The target is a TIGR00266 family protein from Bacillales.

Target sequence: MEFQIHGSTMQSLQLQLEKGESIYSEAGSLLSMSPTIELETNFTGGIGGVFKRVITGNSAVLNHFKAVHGNGHVSFSTRMPGHIVPLQMDHYPSVHVQRHSFLCAEESVSLNVVGNLGLTGFFGGNGLIYNKLDGNGLAFISVDGEVNEIYLKSGETILVHPGHLAAYDSRVSFEVQRLKGFKNMFLGGDGIFLVKLTGPGTIWLHTLSLHGLVEVLKPSLTSGSK

Starting minibinder sequence: HGASEEEQDEIVLELLEALIEKFERKLARSGGKDSKRIRFLIFVLSRIAADADLRREFRQVLREEFGLDDSTLARLLRRARR

The two are predicted to dock like this:
Amino acid sequence: MEFQIHGSTMQSLQLQLEKGESIYSEAGSLLSMSPTIELETNFTGGIGGVFKRVITGNSAVLNHFKAVHGNGHVSFSTRMPGHIVPLQMDHYPSVHVQRHSFLCAEESVSLNVVGNLGLTGFFGGNGLIYNKLDGNGLAFISVDGEVNEIYLKSGETILVHPGHLAAYDSRVSFEVQRLKGFKNMFLGGDGIFLVKLTGPGTIWLHTLSLHGLVEVLKPSLTSGSK
Amino acid sequence: HGASEEEQDEIVLELLEALIEKFERKLARSGGKDSKRIRFLIFVLSRIAADADLRREFRQVLREEFGLDDSTLARLLRRARR
Repeated sequence: MEFQIHGSTMQSLQLQLEKGESIYSEAGSLLSMSPTIELETNFTGGIGGVFKRVITGNSAVLNHFKAVHGNGHVSFSTRMPGHIVPLQMDHYPSVHVQRHSFLCAEESVSLNVVGNLGLTGFFGGNGLIYNKLDGNGLAFISVDGEVNEIYLKSGETILVHPGHLAAYDSRVSFEVQRLKGFKNMFLGGDGIFLVKLTGPGTIWLHTLSLHGLVEVLKPSLTSGSK
Repeated sequence: HGASEEEQDEIVLELLEALIEKFERKLARSGGKDSKRIRFLIFVLSRIAADADLRREFRQVLREEFGLDDSTLARLLRRARR
């Protein structure tokens, strides 16, 4: 399966499917498709994967595309201004991906919910929820804004604001860490909560975060001033 | 006690719509000044408003990182709508 990524900050993905090839995607990401492609509503990775996402109150049914009538293309767009990152899944045991960042994948790649990874009291009772991609083949994620891809060597650590962590290789250890002694009025308590990531493995940070957006909006949220 | 999940989603959606309208008015009055920045904000807010997962995350950031609980958001919504 061949692909092309178009654009700079509002990227789109075009996939070339040979007859009989399939791809599945998040609902609502479809930009265009050839008339040789059929759309079916089926589950990938078994019923448990899609069922778990429904239980968390998130995405509905996944869309499946198959080149039934001949070769064709299917294109997808990012949901937020951002970049599309191709993942060759055989390079990783699995990849944990931020809840809204999954774009599409080959049928050989399974998508499942990982569940709550911590900070439940700080993210509306849901905590940090990631999807898990595993298997072999191509998967694609959308990363809000610009992407910083960082490879961590074995034992190498980095502290990341949780709002900037788009994805990480499951070999990377994930811990919540509070930096005490720093008052952070945005978290409503003492200190800042960060995520400590320890290699080996790759992480993907995104530069457009919702907390950064709220900082820009704050004068409009707290004031009726001109 | 707190509003239901559906009520909270409705409050956030209405707040996003009010913010979009506010920036649309600001764009109309700007005479071209800062128009790219304002158009970008309108675009991003519109994408968040259209996506239930993004609305949920936006609400969580407002509440958890900025201390804007449901009652505060409801007050802000009333002010934004006039």

All structures and outcomes here are computed, so they reflect a prediction of the interface and not an experiment.

## Trial 1: A loop residue

Can D69N, which removes a negative charge from a binder loop, make a difference? It is expected to help, and is carried forward. Neither Asp69 nor Asn69 has a steady target contact. Elsewhere, binder Leu41 gains target Leu217 while binder Phe66 loses target His211 and Glu215, but these shifts offer no clear explanation.

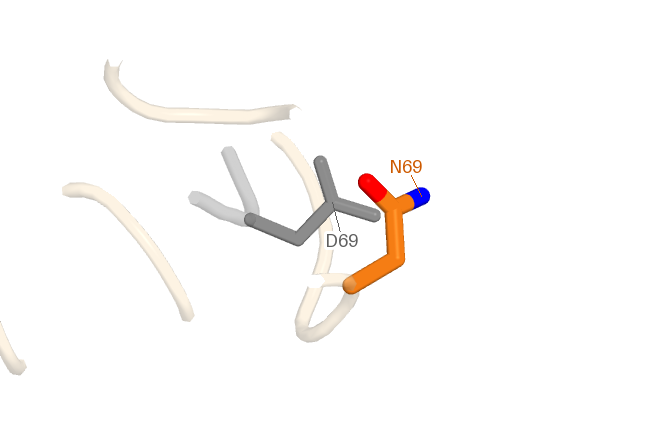
D69N, with the old binder overlaid on the new pose, shows the old side chain in gray and the new in orange, with no target residue (blue in other close-ups) near enough to draw. Throughout, dashed lines are the polar contacts of just the one model drawn; the text counts only contacts that most of the models share.

## Trial 2: Three helices

What happens with L45F+R63Y+L76S, in helices 2, 3 and 4? The result is a poorer predicted binder, so it is set aside. Phe45 keeps target Leu217 and adds Leu213, Tyr63 loses arginine's faint contacts, and Ser76 stays against target Leu221, hydrogen bonding to its backbone. Crowding by phenylalanine or serine's smaller hydrophobic surface could be responsible, but the trial cannot separate them.

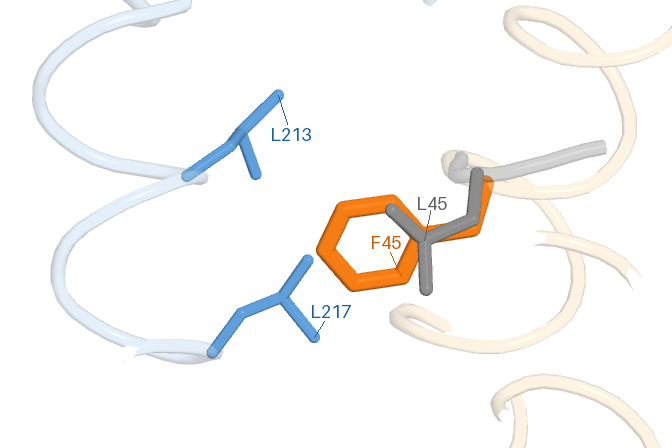
L45F is shown with target Leu213 and Leu217.

## Trial 3: A smaller side chain

What does V61A do in helix 3? The calculation is indifferent, and Val61 stays. Valine rests against target Leu210, His211 and Val214, while alanine gives up only Val214. A methyl group seems sufficient here.

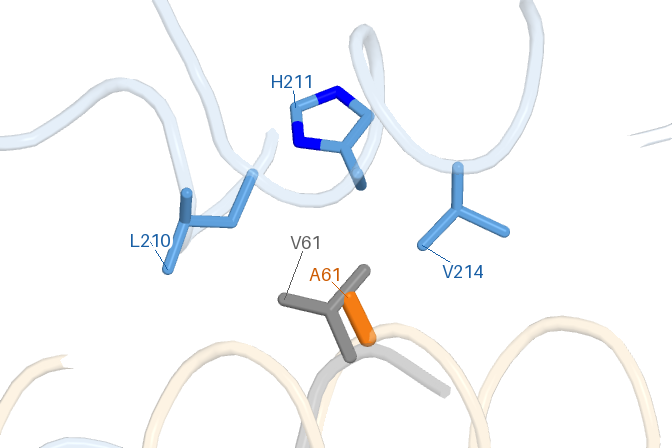
V61A is shown with target Leu210, His211 and Val214.

## Trial 4: Aliphatic replacements

How does helix 3 fare with E57L+F58L+L62I? The combination is disfavored by the calculation and is dropped. Leu57 meets target Leu210 but cannot make glutamate's hydrogen bonds to target His100. Phe58 lies against target Leu213, Val214 and Leu217, whereas Leu58 merely grazes Leu210 and Val214. Ile62 also loosens leucine's hold on Val214. Lost hydrogen bonds and looser packing probably share the cost.

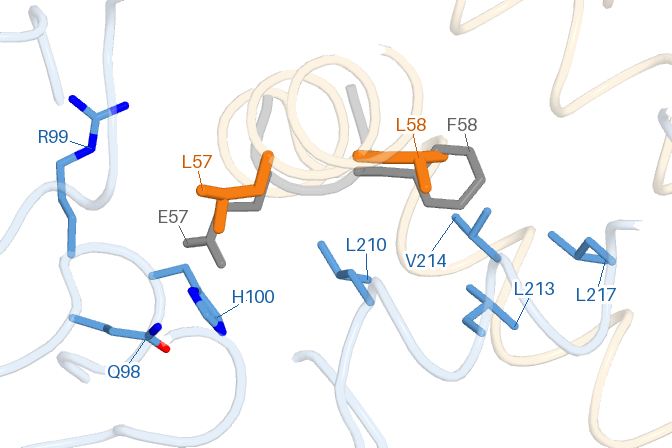
E57L and F58L are shown with target residues including His100, Leu210, Val214 and Leu217.

## Trial 5: A ring and two neighbors

And L54Y+Q60G+R63H, along the same helix? This is a better predicted binder and becomes the best design so far. Tyr54 keeps leucine's contacts with target Met80 and His100 and adds a hydrogen bond to target Asp144. Positions 60 and 63 have little or no target contact before or after. Tyrosine, with its nonpolar ring and polar tip, is a plausible contributor, though the mutations share the credit.

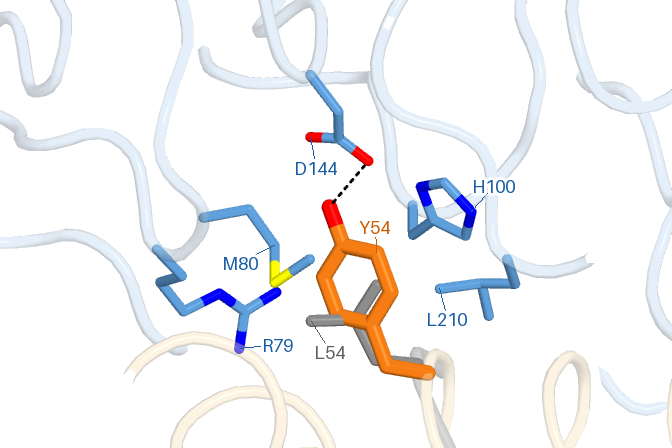
L54Y is shown with target residues including Met80, His100 and Asp144.

## Trial 6: Tryptophan in helix 2

What follows from I48W? It is expected to hurt badly and is discarded. Ile48 nestles against target Met80 and Leu210. With tryptophan, the complex cannot be placed reliably, so its new contacts are unknown. The large indole may simply not fit.

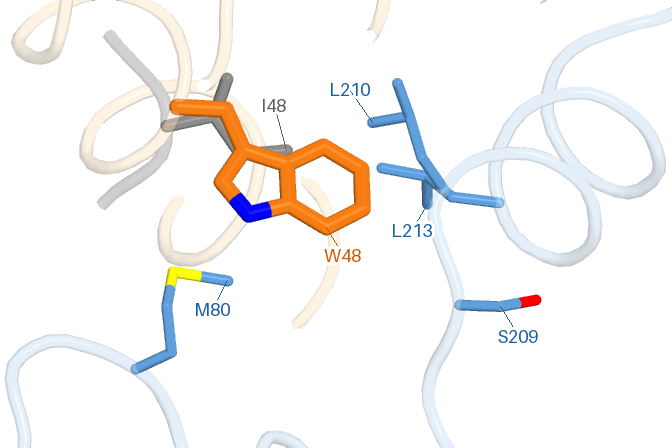
I48W is shown with target Met80, Ser209, Leu210 and Leu213.

## Trial 7: An amide and two tyrosines

Where does E5Q+V61Y+E65Y lead? It gives a poorer predicted binder and is not kept. In helix 1, Gln5 loses glutamate's hydrogen bond to target Asn126. Tyr61 trades target Val214 for Phe123 and a hydrogen bond to the Gly163 backbone. Tyr65 spreads over target Phe186, Val214, Glu215 and Lys218, removing a repulsion with Glu215 but also a salt bridge to Lys218. Added bulk or the lost charge pair may outweigh the new contacts.

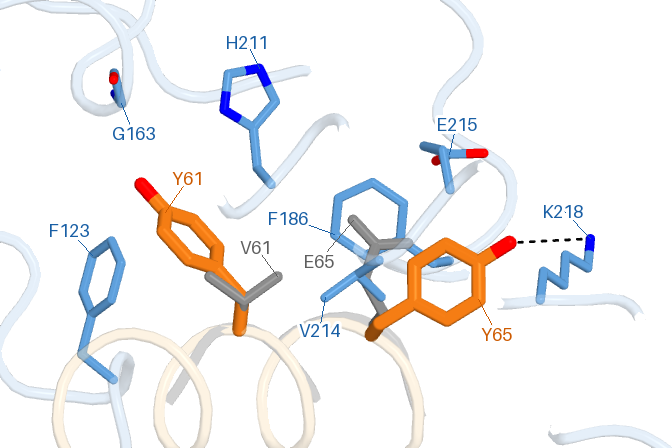
V61Y and E65Y are shown with target residues including Phe123, Gly163, Phe186 and Lys218.

## Trial 8: Removing a positive charge

Does R56A in helix 3 change the outlook? The prediction is essentially unchanged, and Arg56 remains. Arginine touches target Asn126 but sits near the like charge of target Arg99, and alanine has no steady contact. The lost contact and relieved repulsion may cancel, or both may be minor.

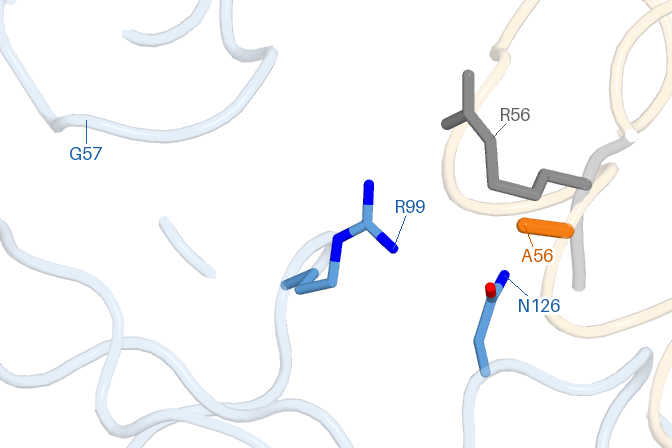
R56A is shown with target Gly57, Arg99 and Asn126.

## Trial 9: Near the amino terminus

What about E5F in helix 1? It is expected neither to help nor to hurt, and is not adopted. Glu5 hydrogen bonds to target Asn126, while Phe5 finds no lasting partner. That bond appears dispensable, which makes E5Q a less likely cause of trial 7's result.

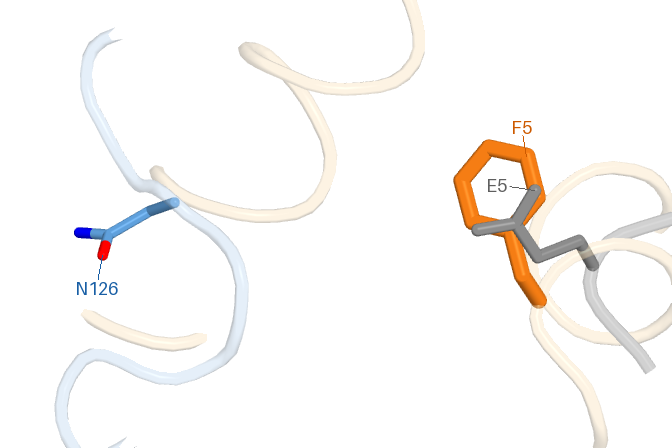
E5F is shown with target Asn126.

## Trial 10: From ring to acid

How does Y54E compare? It is disfavored by the calculation, so Tyr54 stays. Glu54 forms a salt bridge with target Arg79 but gives up target Met80, His100 and Asp144. The site seems to prefer a ring that covers nonpolar surface and can donate a hydrogen bond to Asp144, which glutamate would tend to repel.

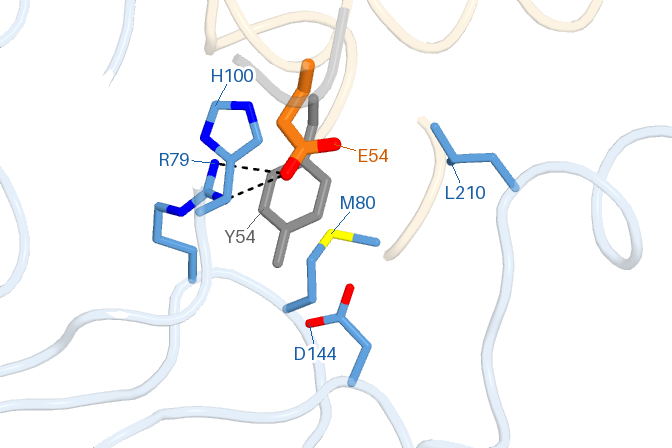
Y54E is shown with target residues including Arg79, Met80, His100 and Asp144.

## Trial 11: Helices 2 and 3

What comes of L41I+F43L+G60D? The predicted binder is about as good as before, and the mutations are left behind. Ile41 weakens leucine's contact with target Val216, and Leu43 only brushes target Met10 and Pro81, which phenylalanine covers. Asp60 reaches target Phe123 and hydrogen bonds to the Gly124 backbone, which glycine only skims. Gains and losses may balance.

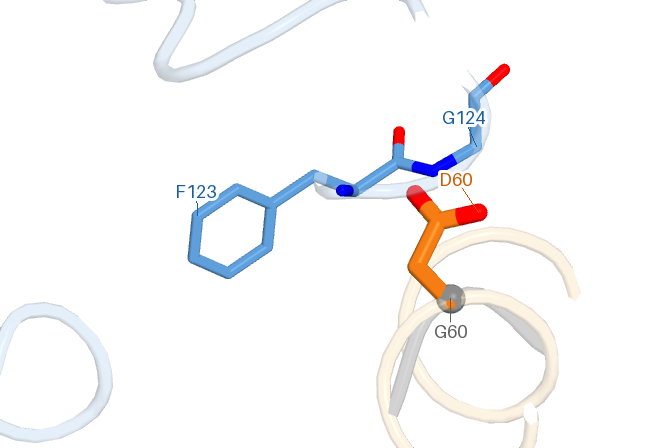
G60D is shown with target Phe123 and Gly124.

## Trial 12: Reversing a charge

Does R56E behave differently from the alanine substitution? It too leaves the prediction about level and is not kept. Glu56 turns the repulsion with target Arg99 into a salt bridge and hydrogen bonds to target Asn58 and Asn126. With positive, neutral and negative residues performing alike, charge here seems unimportant.

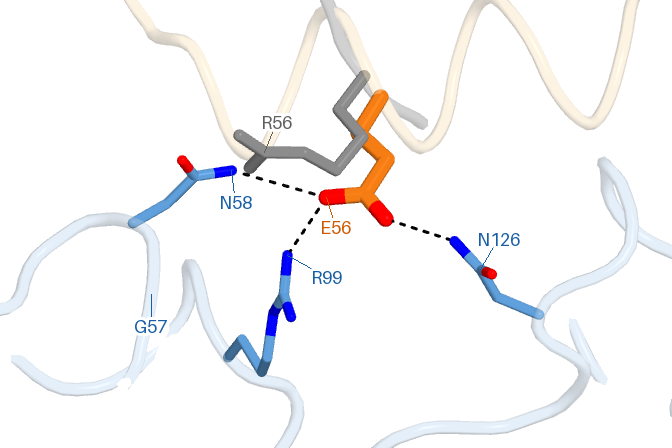
R56E is shown with target residues including Asn58, Arg99 and Asn126.

## Trial 13: Position 61 again

What does V61A do now that L54Y+Q60G+R63H is in place? This time it is favored by the calculation and joins the best design so far. Alanine again keeps target Leu210 and His211 and releases Val214, but now binder Glu64 gains a hydrogen bond to target His161. A smaller residue may let this version of helix 3 settle differently. Given trial 3, the benefit seems to depend on the surrounding sequence.

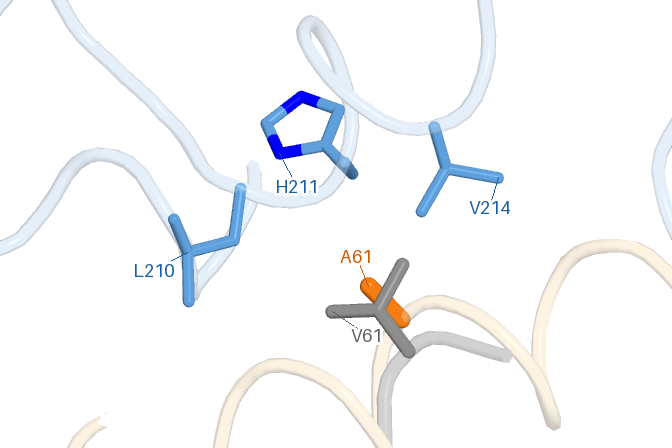
V61A is shown with target Leu210, His211 and Val214.

## Trial 14: The next residue along

What if L62A trims the neighboring position? The result is a much poorer predicted binder, and Leu62 is retained. Leucine sits firmly against target Val214, which alanine hardly reaches, and binder Leu41 also loses target Val216. The large effect suggests that Leu62 may also brace the binder's own helices.

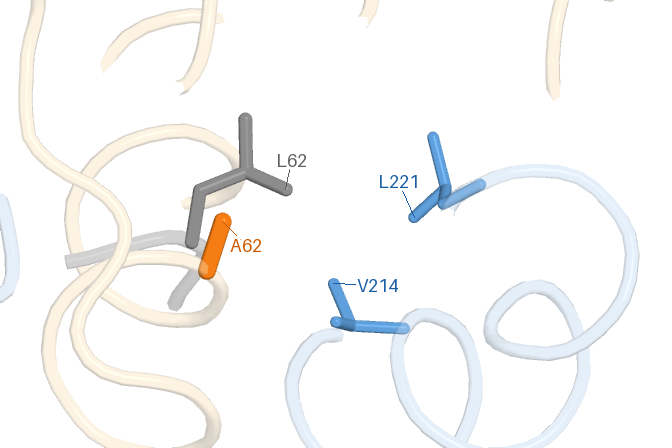
L62A is shown with target Val214 and Leu221.

## Trial 15: Helix 3 and the preceding loop

How does D51G+L62W+F66H fare? It is strongly disfavored by the calculation and is dropped. Gly51 loses aspartate's salt bridge with target Arg79. Trp62 extends beyond target Val214 to Leu217, Lys218 and Leu221, while His66 abandons phenylalanine's contacts with target Leu221 and Thr222. No mutation is isolated, but tryptophan's broader reach does not rescue the combination.

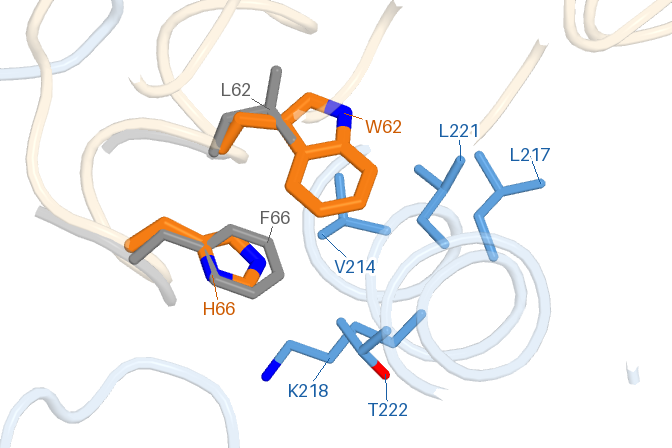
L62W and F66H are shown with target Val214, Leu217, Lys218, Leu221 and Thr222.

## What the target wants

The best design overall carries L54Y+Q60G+V61A+R63H+D69N. It is a far better predicted binder than the start, with a confidently modelled interface.

Final sequence: HGASEEEQDEIVLELLEALIEKFERKLARSGGKDSKRIRFLIFVLSRIAADADYRREFRGALHEEFGLNDSTLARLLRRARR

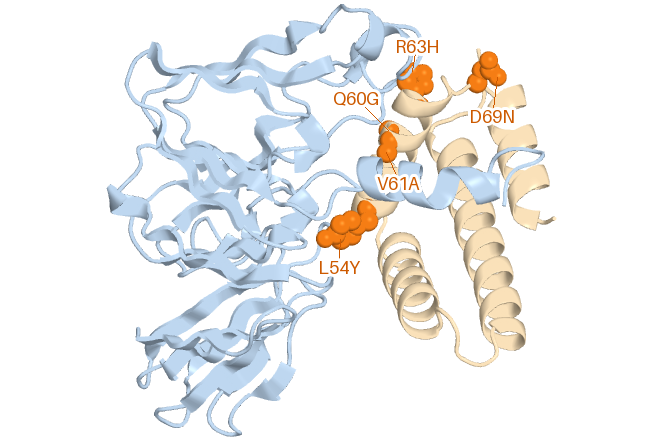
The final complex shows the target in pale blue and the binder in pale orange, with side chains that differ from the start as orange spheres.

The predictions favor a closely fitted hydrophobic face on binder helices 2 and 3, covering target Met80 and the helical stretch from Leu210 to Leu221. The clearest preferences are isoleucine over tryptophan at binder position 48, leucine over alanine at 62, and tyrosine over glutamate at 54. Alanine suits 61 in the final setting, and Asn69 is favored for reasons the contacts leave unclear.

Binder Phe58 and Phe66 also look worth keeping, as do the pairings of binder Asp51, Glu57 and Glu65 with target Arg79, His100 and Lys218, respectively, although these residues were changed only in combinations. Binder positions 5 and 56 appear tolerant. The predictions argue against adding bulk at 48, hollowing out 62, or giving up well-fitted packing for a new salt bridge.